Q: What is the target, and where does the binder sit?

A: It is dihydrofolate reductase from Treponema, an enzyme of folate metabolism. The site combines helical surface, a proline-containing loop and both ends of the chain. All structures and binding effects here are predicted, not measured.

Q: The target sequence is MIALIAAYAKNRAIGKDGKLPWKLTNELHHFRDVTAGNIVIMGRKTFESIGKPLTKRTTIVLSKSKRFSEKQPADAKLYGARNMQEALSLAETLAVKSDPPADIFFAGGEAVYAEALPLCSALYITEIDAYVDGDAFFPEFDEALFDKKIIKKITGDTLPCTYILYTKKRAIDFSA

The starting minibinder, our first parent, is SDEELVREIREARDRVIRALEEGRDVSALYAQYEELVRRVGPEALREVKRLQDPLDVAQARLLLAEARRRAQ

Structure prediction before any mutation:
Amino acid sequence: MIALIAAYAKNRAIGKDGKLPWKLTNELHHFRDVTAGNIVIMGRKTFESIGKPLTKRTTIVLSKSKRFSEKQPADAKLYGARNMQEALSLAETLAVKSDPPADIFFAGGEAVYAEALPLCSALYITEIDAYVDGDAFFPEFDEALFDKKIIKKITGDTLPCTYILYTKKRAIDFSA
Amino acid sequence: SDEELVREIREARDRVIRALEEGRDVSALYAQYEELVRRVGPEALREVKRLQDPLDVAQARLLLAEARRRAQ
């Protein structure tokens, strides 16, 4: 499966000044739970903003610069790719070798979501129940193309949010 | 048997991938693939999921190539 995972505000804001506009302890746990055992493709700024090793998964970082050589724990596999085509080819190779079989997830930022969204059959979305001033946004998409399932609502605290799974109604559409 | 069904699914997947790469219409081939996948029982789900990733990536590559051509 090719999917993405994102958190955005009511106005679809995902960042401001290269940083998340909210404190996301619950969102980091949700991200780790959803992507555990799988392959995650993300932009370099997003990877650096996490600031910790992503254990129990494989991470592919999109960067036009040089190959990553940063030392990681054995269970926090890390690869570089210069573009989306290279990232998908590497992800396929790694996914077919994985046991259990791995899914492929895209994580931010804005440019990655814009390019990846049409490729995904599932969207793991956290909607933050707030308007947030931001300069980076999740792209608009036609919700009618997806079945929407509310997984969980987090209420009553400083950061109310809803975990949502969008699943594409039809798997292949070649009439781009 | 499960082994026979998995083989049929792999062959159907490969026909879809070849049609995608050749720029042919995949609608009928994909429908055949989905019909076989619907027959999968719990014990074969893991192997069938492993077969799915190359198909998903083949489709993603086509969509990326189309988008890049239109941007130029």

How do they meet?

A: Mainly through the binder's third helix, which runs from the target's D99–D103 loop past L88 and L119 to E115.

Q: What happens when the binder takes Y30N, K49S, V57L and L64V?

A: The candidate is computed to be strongly unfavorable and is dropped. It has no reliable placement, so its contacts are unknown. In the parent, K49 pairs with the target's D103, which serine cannot do by charge, and L64 reaches the target's M84, which shorter valine may miss.

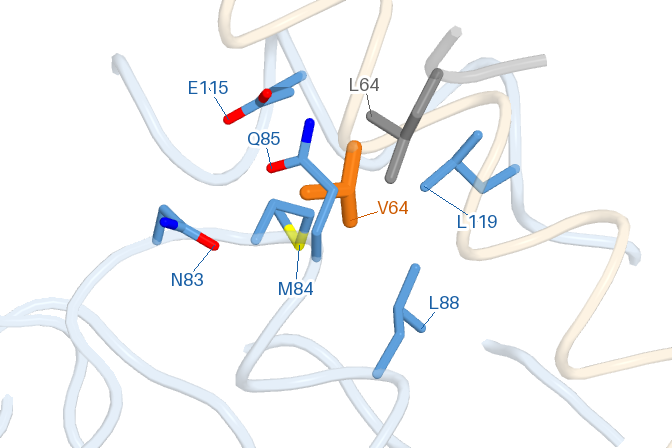
L64V laid onto the parent's pose near target M84 and E115, with the old side chain gray, the new orange and target residues blue. Dashes in these pictures mark polar contacts in a single prediction; the description keeps to bonds found in a majority of the models.

Q: And R46N with Q59R?

A: This pair is computed to be favorable and makes the new parent. N46 gives up a salt bridge to the target's D99 but still touches P101. R59 shifts from the target's I172 to F174, despite a nearby positive charge on K168. Arginine's long side chain may suit that aromatic neighbor, though neither change is tested alone.

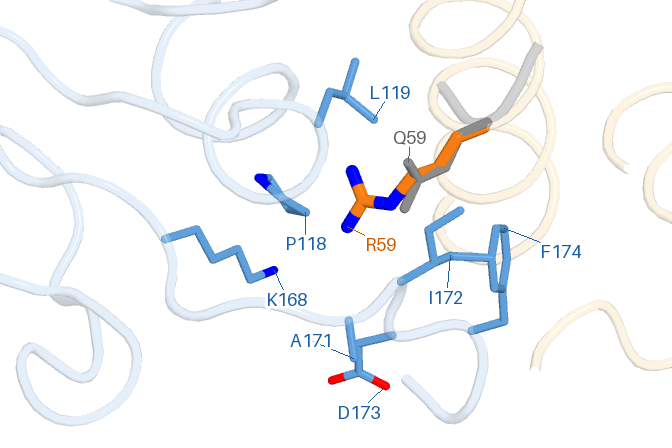
Q59R beside target K168, I172 and F174.

Q: What about Y30R, N46R, R50I and V57I?

A: They are computed to be very unfavorable, and the parent stays. Isoleucine cannot make R50's hydrogen bonds to the backbone of target V96 and S98, or its salt bridge with D99. The restored R46 only grazes the target's P100, and binder K49 loses its pairing with D103. Weaker anchoring to this loop is a plausible cause.

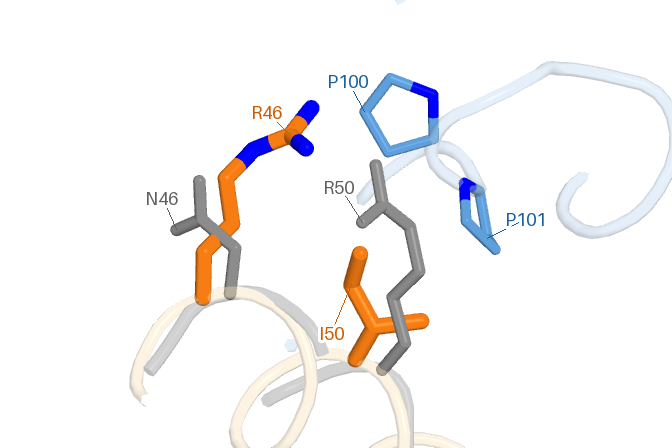
R50I and N46R near target P100 and P101, with the parent laid onto the new pose.

Q: How do K49Y and V57P fare?

A: The result is computed to be strongly unfavorable, with no dependable pose, so neither is kept. Tyrosine removes the charge facing the target's D103. Proline probably distorts the third helix where V57 rests against target L88 and E92.

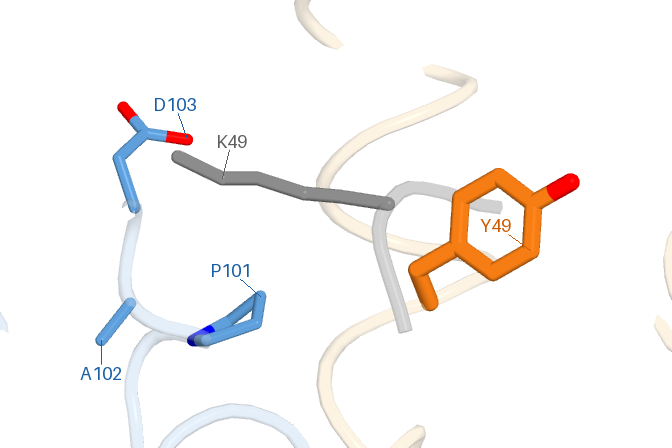
K49Y laid onto the parent's pose near target P101 and D103.

Q: Suppose the changes are L63Q and A65I?

A: Computed to be highly unfavorable, they are discarded. The binder finds no trustworthy position. L63 lies against the target's L119, a hydrophobic contact that polar glutamine may serve poorly, while A65 has no consistent partner.

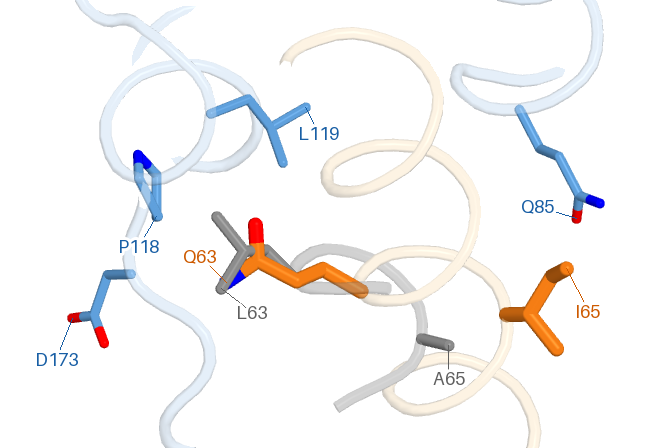
L63Q and A65I with target Q85, P118 and L119.

Q: What comes of Y30F and A60V?

A: This candidate is computed to be much less favorable than the parent, which stands. Its pose is uncertain. Phenylalanine lacks the hydroxyl with which Y30 can hydrogen-bond to the target's R170, and branched valine may crowd the spot where A60 meets target L119.

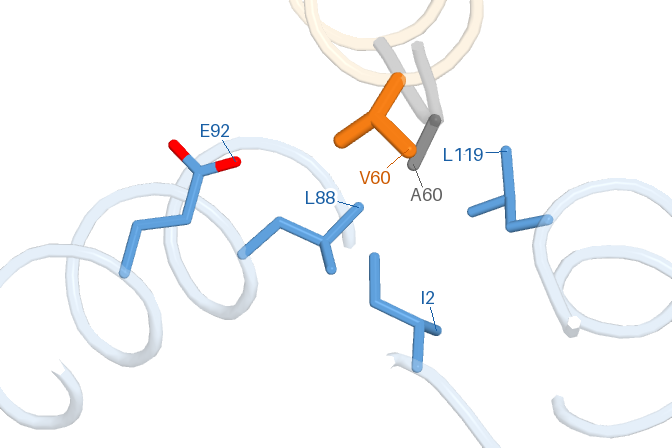
A60V among target I2, L88 and L119.

Q: How about P54I and R61K?

A: Together they are computed to be strongly favorable, and both carry forward. I54 touches the target's E92 and V96 just as proline does, so any benefit there may come from a more regular helix. K61 gives up arginine's salt bridge to E92, keeps the hydrogen bond to target S89, and lies along Q85 and L88. That added packing may outweigh the lost charge pairs, which include binder R50's with D99.

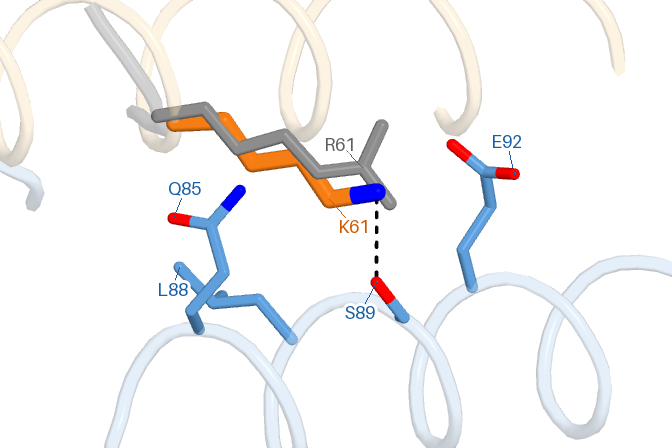
R61K beside target Q85, L88, S89 and E92.

Q: What do R50Y, D53M, K61S and L64F do?

A: The set is computed to be markedly unfavorable and is left behind. M53 gains nonpolar contact with target M1, A95, V96 and I104, and F64 stays against M84. However, Y50 loses the hydrogen bond to V96's backbone, and little S61 hardly reaches Q85 and L88. Those losses may dominate.

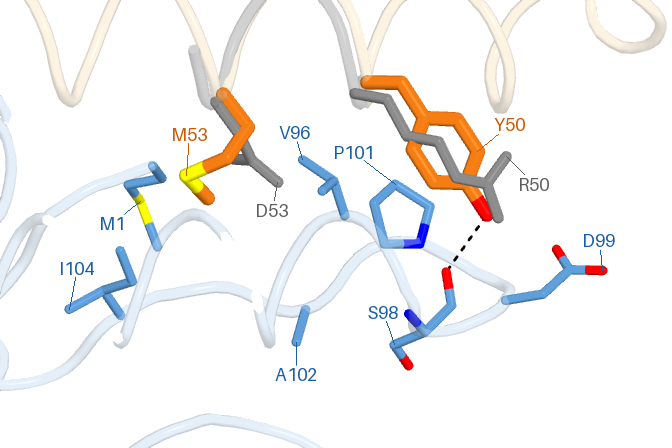
D53M and R50Y near target M1, V96, S98 and I104.

Q: And R50L, D53Y, I54Y and V57N?

A: By a wide margin this is computed to be unfavorable, leaving the parent in place. No credible pose emerges. Leucine cannot supply R50's hydrogen bonds, the tyrosines may be too bulky near the target's M1 and V96, and asparagine puts a polar group against target L88.

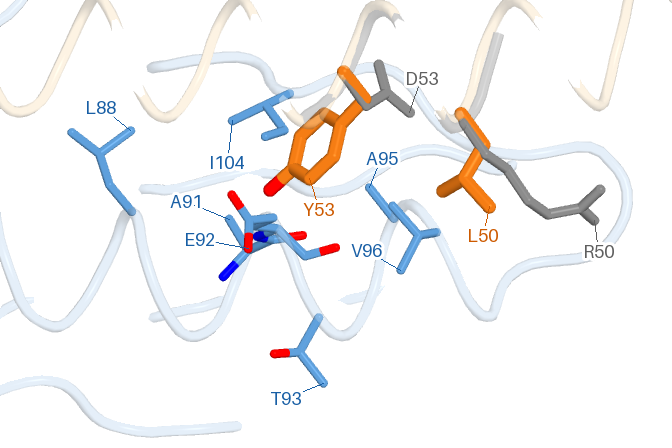
D53Y and R50L laid onto the parent's pose near target A95, V96 and I104.

Q: What is the effect of V57W with A60S?

A: It is computed to be strongly unfavorable, and both are rejected. The placement is unresolved. In the parent, compact V57 and A60 share the target's L88; tryptophan may not fit, and serine makes the contact more polar.

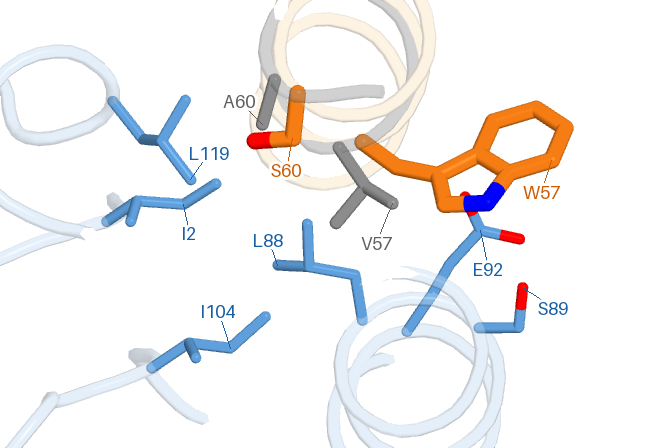
V57W and A60S laid onto the parent's pose near target L88, E92 and L119.

Q: Where do L20P and L64S lead?

A: To a candidate computed to be very unfavorable, with no settled pose, so the parent holds. L20 touches the target's F174, and proline could break the binder's first helix. Serine probably cannot replace L64's coverage of target M84, E115 and L119.

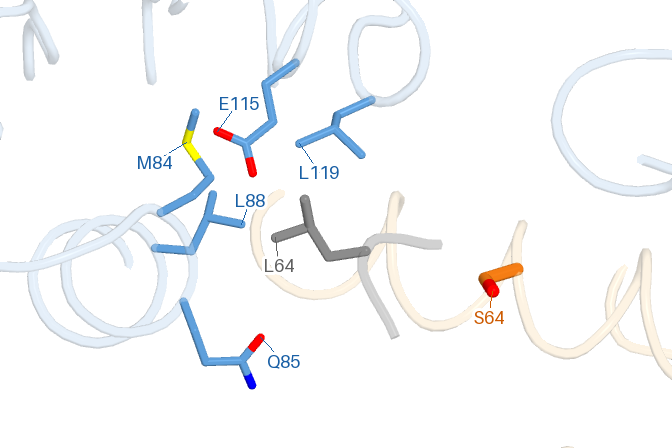
L64S laid onto the parent's pose near target M84, E115 and L119.

Q: What about D56L and L63D?

A: These are computed to be highly unfavorable and are set aside. Their contacts cannot be predicted reliably. Leucine forfeits D56's hydrogen bond to the backbone of target M1, while aspartate would press a charge against the target's hydrophobic L119.

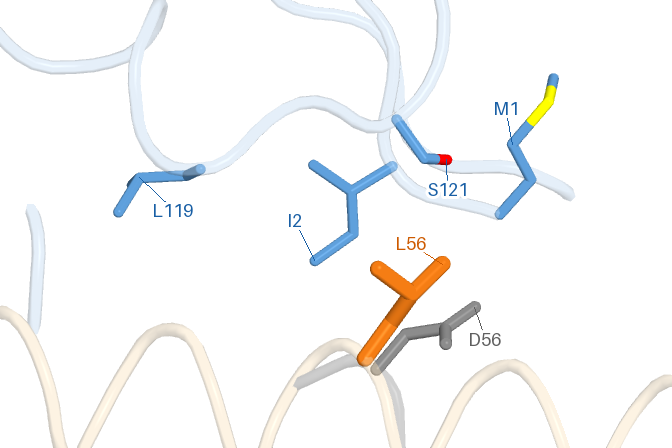
D56L laid onto the parent's pose near target M1 and I2.

Q: How does K49Y do alongside E34D?

A: The pairing is computed to be strongly unfavorable and is not kept. Position 34 has no lasting target contact either way. Y49 still touches the target's P101 but loses the salt bridge with D103, and binder K61 slips off Q85. The missing charge is the likelier cause, although E34D could affect the binder's own helix.

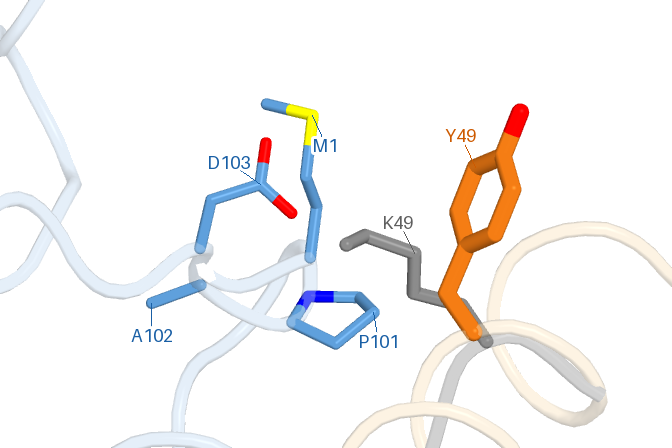
K49Y beside target P101 and D103.

Q: And A31E, L45A, D53M and R68E?

A: This combination is computed to be favorable and becomes the parent. M53 trades a hydrogen bond to target M1's backbone for packing against M1, A95, V96, D103 and I104, and removes a negative charge beside D103. Binder R50 regains its salt bridge with D99. Positions 31 and 45 make no stable target contact, and E68 sits near the like-charged target E115, so M53 is the likeliest contributor. Its earlier appearance in a losing candidate suggests that the accompanying changes matter.

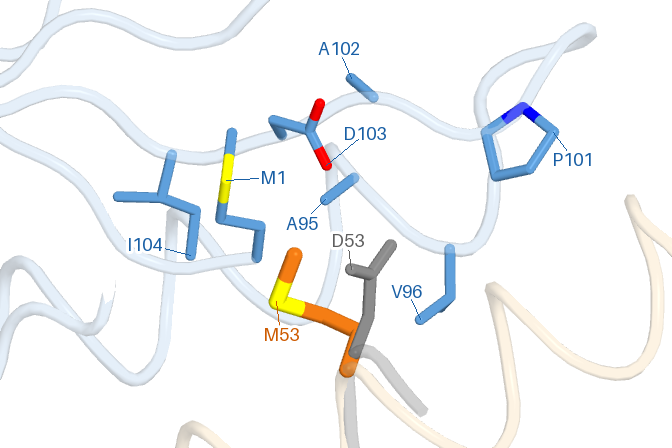
D53M among target M1, A95, V96, D103 and I104.

Q: What follows from R50Y, V57L, L63M and E68I?

A: The candidate is computed to be strongly unfavorable and is dropped. L57, M63 and I68 pick up contacts with target I2, P118 and Q85, respectively. But Y50 loses arginine's hydrogen bonds and salt bridge to the loop, and binder M53 leaves A95 and V96. The new packing apparently cannot compensate.

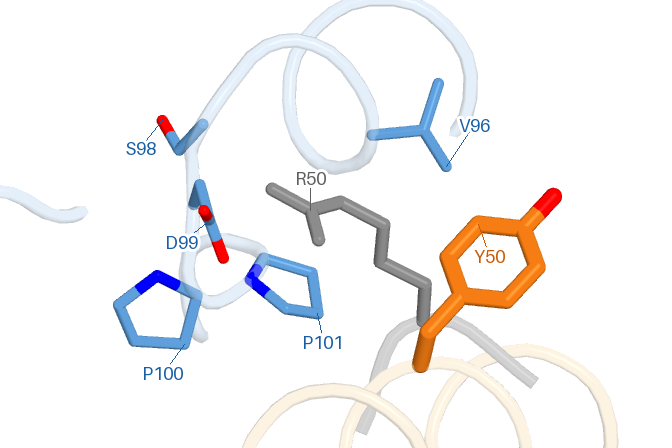
R50Y beside target V96, S98, D99 and P101.

Q: Which design comes out best?

A: The one carrying A31E, L45A, R46N, D53M, P54I, Q59R, R61K and R68E. It is computed to be far more favorable than the start, with a confidently predicted interface. Its sequence is SDEELVREIREARDRVIRALEEGRDVSALYEQYEELVRRVGPEAANEVKRLQMILDVARAKLLLAEAERRAQ

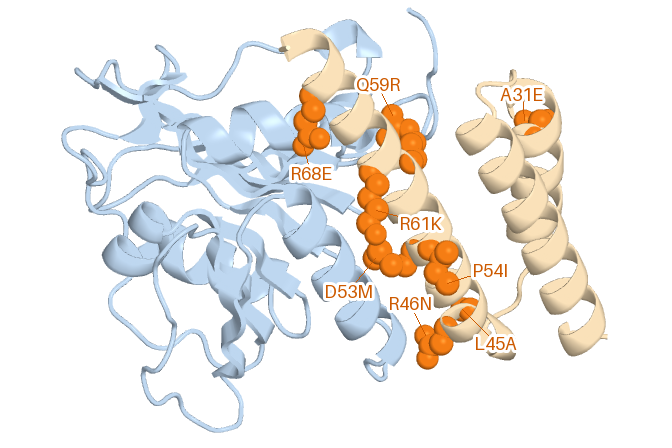
The final complex, with the target pale blue, the binder pale orange and side chains differing from the start as orange spheres.

Q: So what does this target want from a binder?

A: The predictions favor positive K49 and R50 against the target's acidic loop, with hydrogen bonds to its backbone, and D56 bonding to the backbone of target M1. They favor nonpolar M53 and I54 near the target's V96, compact V57 and A60 by L88 and L119, and leucines at 63 and 64 over L119 and M84. K61 supplies both packing and a hydrogen bond to target S89, while L20, Y30 and R59 hold the target's tail around I172 and F174.

They disfavor removing the charge at 49 or 50, enlarging 57 or 60, putting polar groups at 63 or 64, and placing proline within a helix. Because every candidate combines changes, each preference is an inference.